# Fitting a nanobody to the helix and strand of a DUF1330 protein

A surface rich in charged side chains and exposed backbone is comfortable in water, and a binder must compensate for the water it displaces there. This site on a DUF1330 domain-containing protein from Pseudoalteromonas poses that problem: acidic and basic groups lie among small nonpolar patches, spread over a helical face, a strand and nearby loops. All structures and effects on binding described here are computed, with none measured by experiment.

Target sequence: MYEMLVAMEIHNSERYAKYREAMKPILRQYGGGFSNDFHIAETLLTEGQCQANRLFTIYFPDQASMESFFSDAEYVEVKARYFEDSVSGFDILASYTR

Starting nanobody (VHH): QWQLVESGGGLVQAGGSLRLSCTASGFGVVIYDGGWYRQTAGNEREWVAWITGRLVTVYADSVKGRFTISRDNAKNTVYLQMNSLKPEDTAVYYCAAWLRRRGSMRGDSYWGQGTPVTVSS

Structure prediction before any mutation:
Amino acid sequence: MYEMLVAMEIHNSERYAKYREAMKPILRQYGGGFSNDFHIAETLLTEGQCQANRLFTIYFPDQASMESFFSDAEYVEVKARYFEDSVSGFDILASYTR
Amino acid sequence: QWQLVESGGGLVQAGGSLRLSCTASGFGVVIYDGGWYRQTAGNEREWVAWITGRLVTVYADSVKGRFTISRDNAKNTVYLQMNSLKPEDTAVYYCAAWLRRRGSMRGDSYWGQGTPVTVSS
Repeated sequence: MYEMLVAMEIHNSERYAKYREAMKPILRQYGGGFSNDFHIAETLLTEGQCQANRLFTIYFPDQASMESFFSDAEYVEVKARYFEDSVSGFDILASYTR
Repeated sequence: QWQLVESGGGLVQAGGSLRLSCTASGFGVVIYDGGWYRQTAGNEREWVAWITGRLVTVYADSVKGRFTISRDNAKNTVYLQMNSLKPEDTAVYYCAAWLRRRGSMRGDSYWGQGTPVTVSS
């Protein structure tokens, strides 16, 4: 599986929750899912650009599936509706095959 | 620093048209997705339209067939053509951009200051 570790700054938790609800069925169509999902209680050190308050791992069968998911027109609409006005920024801390 | 500047708002009668522009200034070549959101007093900001760097366009149901989003990458400008305007379209319109830096899986959002649109009946 291709997996990414993401630190994310969410400024609208309610809208972001709607994003997760709407995107998960589409993510499953591409064979993807979440393996870990955490609220960050305290950031002690970061070289990132955002004040992350969420940390998660998202996986796909391979990198091609990941790229296809993020280009999916239904996903693009979900992202525009819920993600763009709920997330201030993110950093992909790692990507790896497992 | 990226800066987004909206223009083209104003007062128009119902059934009329306006064209909003959002010009990005800042760093060199970056991947740039952009769109429009609107807000009325006492309500959360709502999505209107979005266009990706690869020209995929998506619209909120309330504006489909009336609004058209487009872009001119040479000018770093995203346009919203608003036709058949209704009093319900009255709002402050904000442009937004999602910046992805070259060679990075990092992303940040940027927002304009807003441009008021009033549609009188």

Numbering runs sequentially along each chain, without an antibody scheme. At the start, the binder's second recognition loop, CDR2, and its framework Trp47 rest on the target helix carrying Val76, Glu77 and Ala80. The third loop, CDR3, follows the target strand from Ser88 to Ile92. Each variant makes one mutation in the running best, initially this starting nanobody, and is compared with it.

## CDR2 on the helical face

Val56Leu lengthens a CDR2 side chain that only grazes target Val76. The variant scores far below the running best and is set aside. The model cannot place it reliably on the target, so there are no new contacts to read. Leucine branches one carbon farther from the backbone than valine, and that shape may fit poorly here.

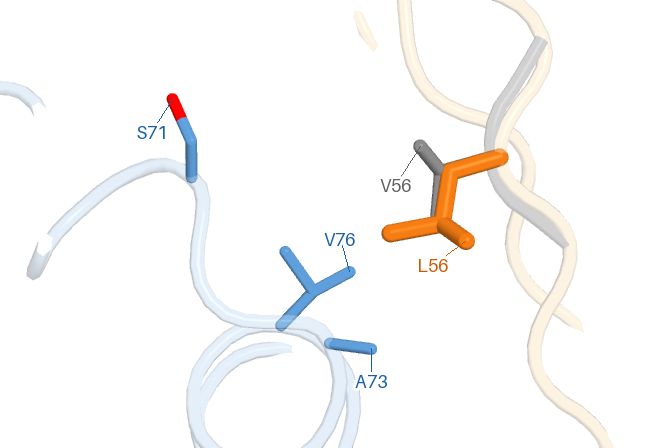
Val56Leu overlaid on the earlier pose near target Ser71, Ala73 and Val76, with the old side chain gray, the new one orange and target residues blue. Here and below, any dashes link polar atoms that lie close in one sampled model; only those that persist from model to model count as bonds in the text.

Val58Trp puts a large aromatic group where a CDR2 valine lies against target Val76 and Glu77. The modelled interface deteriorates sharply, and valine stays. No dependable bound arrangement emerges, probably because a position already touching the helix has little room for an indole ring.

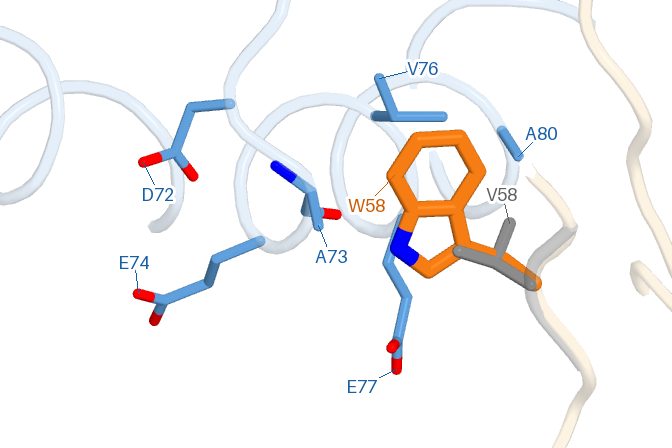
Val58Trp overlaid on the earlier pose, with target Ala73, Val76, Glu77 and Ala80.

Thr52Ala trims a CDR2 threonine that also rests on target Val76. By the model, this variant is much less likely to bind, and it is dropped. Its position on the target is uncertain. Alanine lacks threonine's hydroxyl and branching methyl, so it may leave a gap against the helix or support the loop less well.

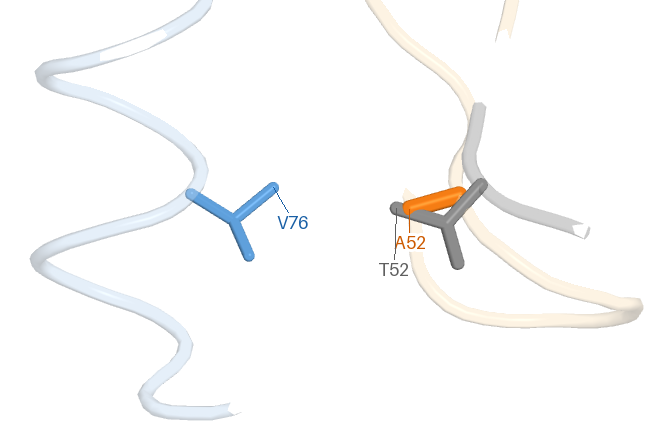
Thr52Ala overlaid on the earlier pose beside target Val76.

## Along the strand and beside the helix

Met105Arg replaces a CDR3 methionine that makes nonpolar contact with target Ile92. The modelled interface improves greatly, and the variant becomes the running best. In this structure the arginine has no consistent target partner, so the contacts do not explain the gain. A positive charge might suit the generally acidic surroundings, or it might alter the loop's preferred shape.

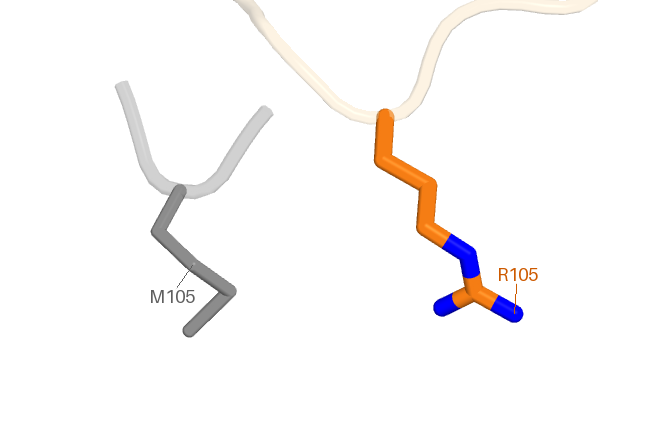
Met105Arg with the old binder overlaid on the new pose and no target residue near enough to draw.

Val56Gln brings a polar amide to CDR2, where valine now touches target Ala73. It scores far below the running best, so valine is retained. Glutamine lies against target Ser71 and hydrogen-bonds to its backbone. That bond apparently fails to repay the cost of replacing a compact nonpolar group with a flexible one that must shed water.

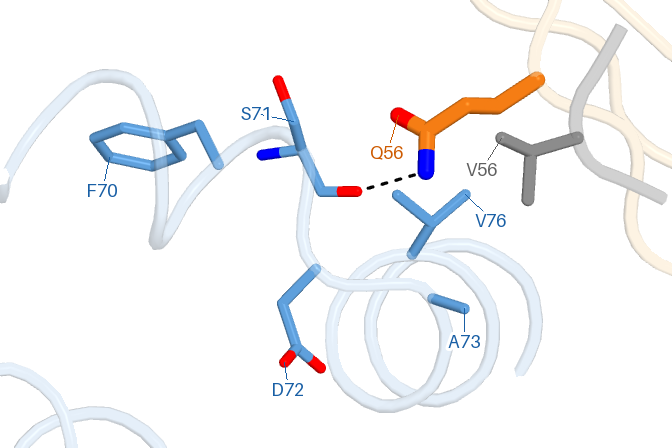
Val56Gln beside target Ser71, Asp72, Ala73 and Val76.

Trp98Glu exchanges a CDR3 tryptophan that contacts target Glu84 and Phe90 and hydrogen-bonds to Glu84. The modelled interface deteriorates severely, and the mutation is discarded. The model finds no convincing complex. A likely reason is that the mutation both removes a broad packing surface and puts a negative charge near the target's Glu84.

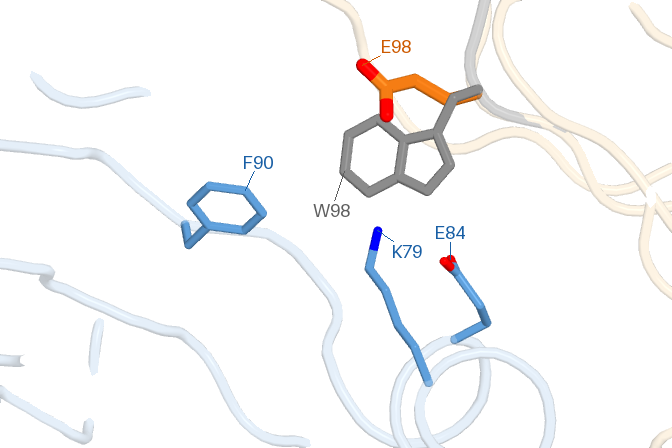
Trp98Glu overlaid on the earlier pose, with target Lys79, Glu84 and Phe90.

Asp108Tyr changes a CDR3 aspartate that only brushes target Gln49. The variant is much more likely to bind, by the model, and becomes the running best, carrying Arg105 with it. Tyrosine lies against target Gln49 and Cys50 and hydrogen-bonds to the Gln49 backbone. Binder Arg106 also gains packing and a salt bridge with target Glu47. The ring plausibly anchors CDR3 to this target loop, and removing a negative charge may help too.

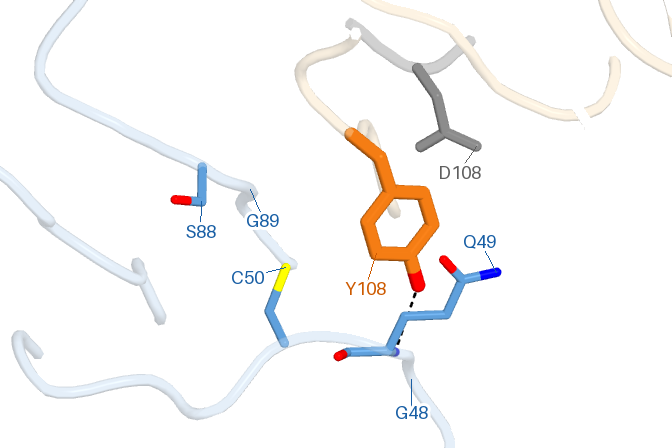
Asp108Tyr among target Gly48, Gln49, Cys50, Ser88 and Gly89.

## The center and rim of the interface

Trp98Tyr substitutes a smaller aromatic ring for a tryptophan that now spans target Phe83, Glu84 and Val87 through Phe90. The variant scores below the running best, which keeps tryptophan. Tyrosine preserves the hydrogen bond and packing with target Glu84 but gives up the rest. Also lost are the salt bridges from binder Asp33 and Arg54 to target Lys79 and Glu67, respectively, and binder Val56's contact with target Ser71. Together with the glutamate result, this suggests that the breadth of the indole matters.

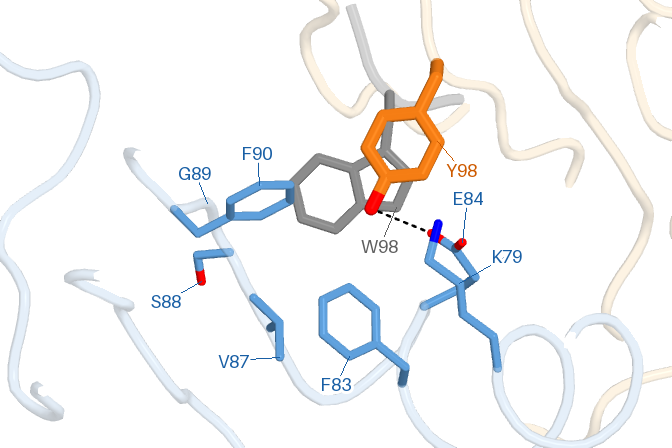
Trp98Tyr with target Lys79, Phe83, Glu84 and Val87 through Phe90.

Tyr110Asn removes a CDR3 ring that makes only glancing contact with target Gln49. The modelled interface is essentially unchanged, and the mutation is not carried forward. Asparagine finds no lasting partner on the target, suggesting that this position contributes little directly.

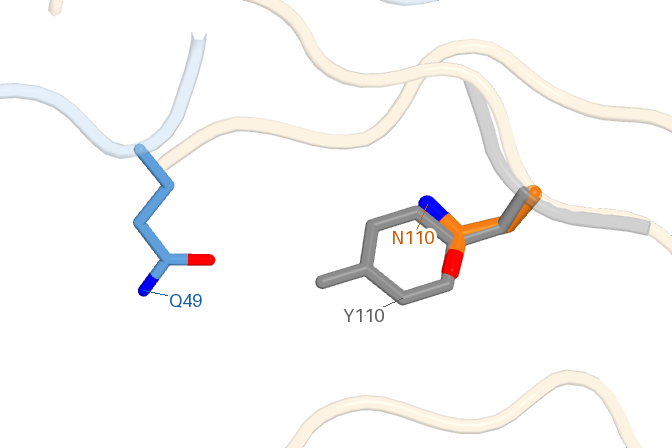
Tyr110Asn beside target Gln49.

Val56Ile adds one carbon to the CDR2 valine, which now touches target Ser71, Ala73 and Val76. It scores about level with the running best, and valine remains. Isoleucine keeps the Ser71 and Ala73 contacts, while the Val76 contact and binder Arg54's bridge to target Glu67 disappear. Unlike leucine and glutamine, isoleucine shares valine's branch at the beta carbon, which may be why it is tolerated, although the three were tried in different backgrounds.

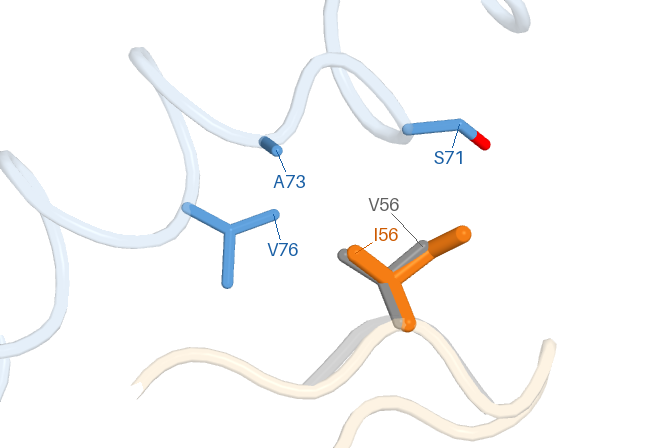
Val56Ile against target Ser71, Ala73 and Val76.

## Charged groups around CDR3 and CDR1

Tyr108Arg replaces the ring that contacts target Gln49 and Cys50 and bonds to the Gln49 backbone. By the model, the variant is less likely to bind, so tyrosine stays. Arginine retains that hydrogen bond and forms a salt bridge with target Glu9, while binder Arg106 gains a bond to the target Glu47 backbone. However, the ring's packing is gone, as are the links from binder Arg54, Val56 and Arg105 to target Glu67, Ser71 and Ile92, respectively. The added polar contacts seem unable to offset these losses.

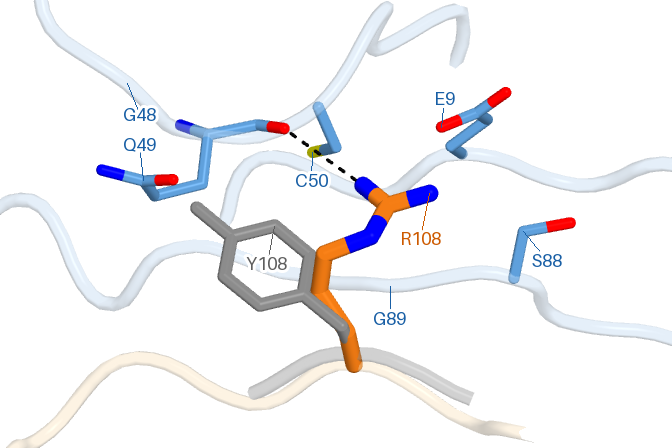
Tyr108Arg with target Glu9, Gly48, Gln49 and Cys50.

Arg106His shortens a CDR3 residue that lies against target Glu47, Gly48 and Asp91 and forms salt bridges with both acids. The modelled interface deteriorates, and arginine is kept. Histidine touches and hydrogen-bonds to Asp91 alone, and binder Arg54 loses its bridge to target Glu67. Being shorter and mostly neutral, histidine probably cannot engage both carboxylates.

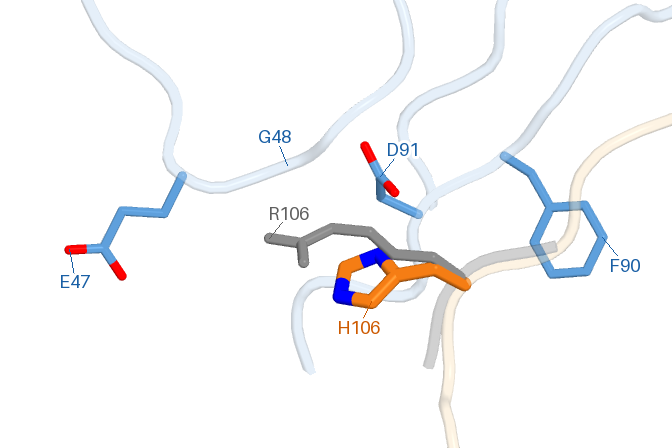
Arg106His near target Glu47, Gly48, Phe90 and Asp91.

Arg106Glu reverses the charge of the same arginine between target Glu47 and Asp91. This variant scores below the running best and is not retained. Glutamate still touches Asp91, but brings like charges together and forms neither salt bridge. Both substitutions point to a preference for a long, positive side chain here.

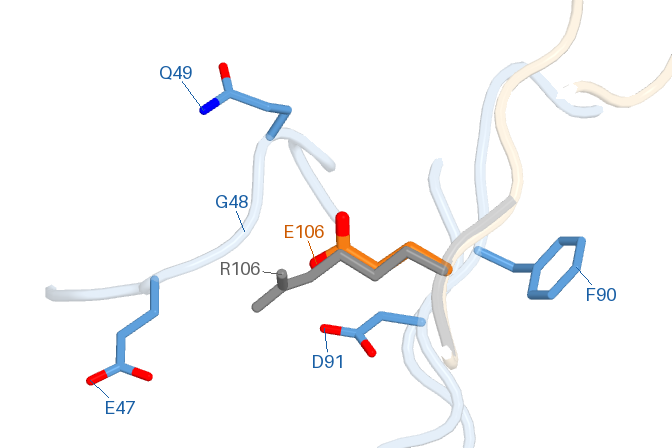
Arg106Glu near target Glu47, Gly48, Gln49 and Asp91.

Asp33Trp places a bulky neutral residue in CDR1, where aspartate forms a salt bridge with target Lys79. The variant is far less likely to bind, by the model, and aspartate remains. No trustworthy pose is obtained. Loss of the charge pair and crowding by the ring are both plausible causes, and this mutation cannot separate them.

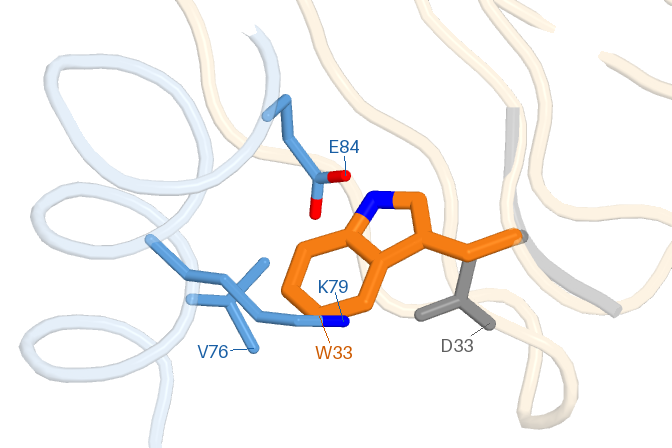
Asp33Trp overlaid on the earlier pose, with target Val76, Lys79 and Glu84.

## The CDR3 strand pairing and the CDR2 loop

Gly107Ile adds a branched side chain to a CDR3 residue whose backbone hydrogen-bonds to that of target Phe90. The modelled interface deteriorates markedly, so glycine is retained. Isoleucine merely skims Phe90, without the backbone bond, and binder Asp33, Arg54 and Val56 lose their respective contacts with target Lys79, Glu67 and Ser71. Glycine probably permits a close approach of the backbones, which in turn helps seat the other loops.

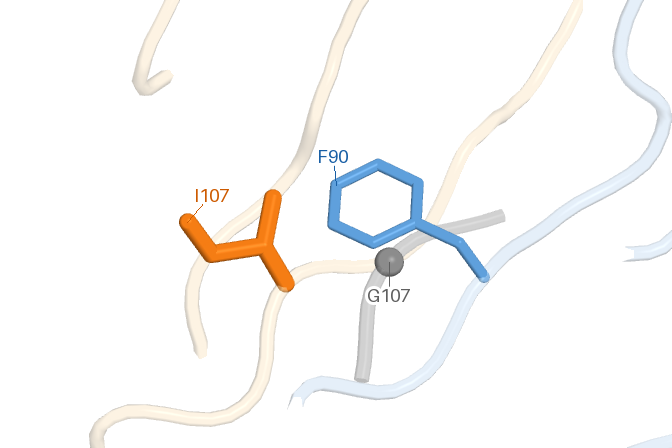
Gly107Ile beside target Phe90.

Tyr108Phe removes only the hydroxyl from the tyrosine that rests on target Gln49 and Cys50 and bonds to the Gln49 backbone. It scores below the running best, and tyrosine stays. Phenylalanine still touches Gln49 but loses the hydrogen bond and the Cys50 contact. The links from binder Arg54, Val56 and Arg105 that lapsed with Tyr108Arg lapse again. Arginine offers the bond without the ring and phenylalanine the ring without the bond, so the site appears to favor both together.

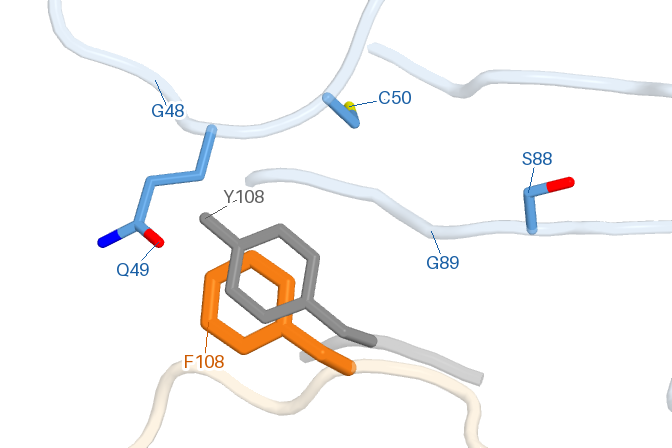
Tyr108Phe with target Gly48, Gln49 and Cys50.

Gly53Asp adds an acidic side chain at a CDR2 position with no persistent target contact. The modelled interface improves, and this variant becomes the running best. Aspartate has no regular target partner either, and binder Arg54 loses its salt bridge to target Glu67. The contacts leave the gain unexplained, though an effect on loop conformation is possible.

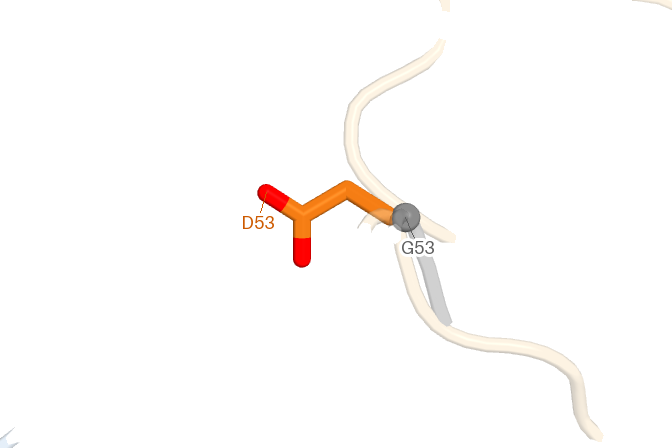
Gly53Asp, with no target residue close enough to be shown.

## What the target wants from a binder

The best design overall combines Gly53Asp + Met105Arg + Asp108Tyr. It scores far above the start, and its interface is predicted with confidence.

Final sequence: QWQLVESGGGLVQAGGSLRLSCTASGFGVVIYDGGWYRQTAGNEREWVAWITDRLVTVYADSVKGRFTISRDNAKNTVYLQMNSLKPEDTAVYYCAAWLRRRGSRRGYSYWGQGTPVTVSS

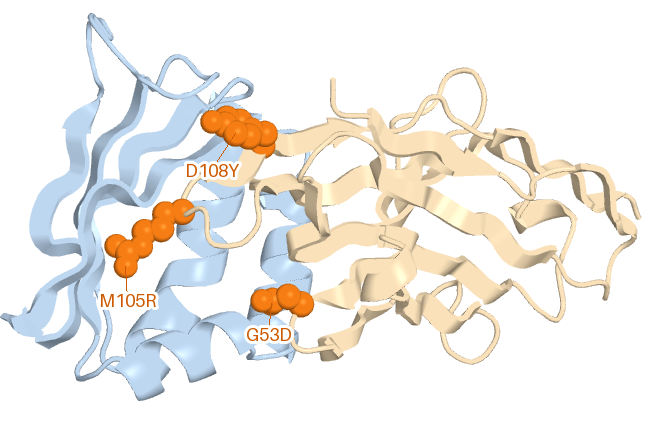
The whole final complex, with the target pale blue, the binder pale orange and the side chains that differ from the start as orange spheres.

On the helical face, the predictions favor compact, beta-branched binder residues: Thr52, Val58 and valine or isoleucine at 56, gathered around target Ala73 and Val76. Binder Tyr37, Trp47, Trp50 and Trp111 add further contacts, though none was varied. Toward the center, the preference is for a small acid at binder position 33, facing target Lys79, and a broad indole at 98, reaching from helix to strand.

Along the strand, the predictions favor backbone pairing through binder Arg105, Gly107 and Ser109, a long cation at 106 between target Glu47 and Asp91, and a hydrogen-bonding aromatic ring at 108 against target Gln49 and Cys50. Binder Arg105 and Asp53 are favored for less clear reasons, although Arg105 does touch target Ile92 in the final complex. The binder's ring at 110 and its Arg54 salt bridge appear dispensable.

The changes to avoid in the binder, by the model, are bulk at 33, 58 or 107, leucine or glutamine at 56, smaller side chains at 52 or 98, negative charge at 98 or 106, and loss of either the ring or the hydroxyl at 108. An extra hydrogen bond or salt bridge is not predicted to help when it comes at the expense of a close fit.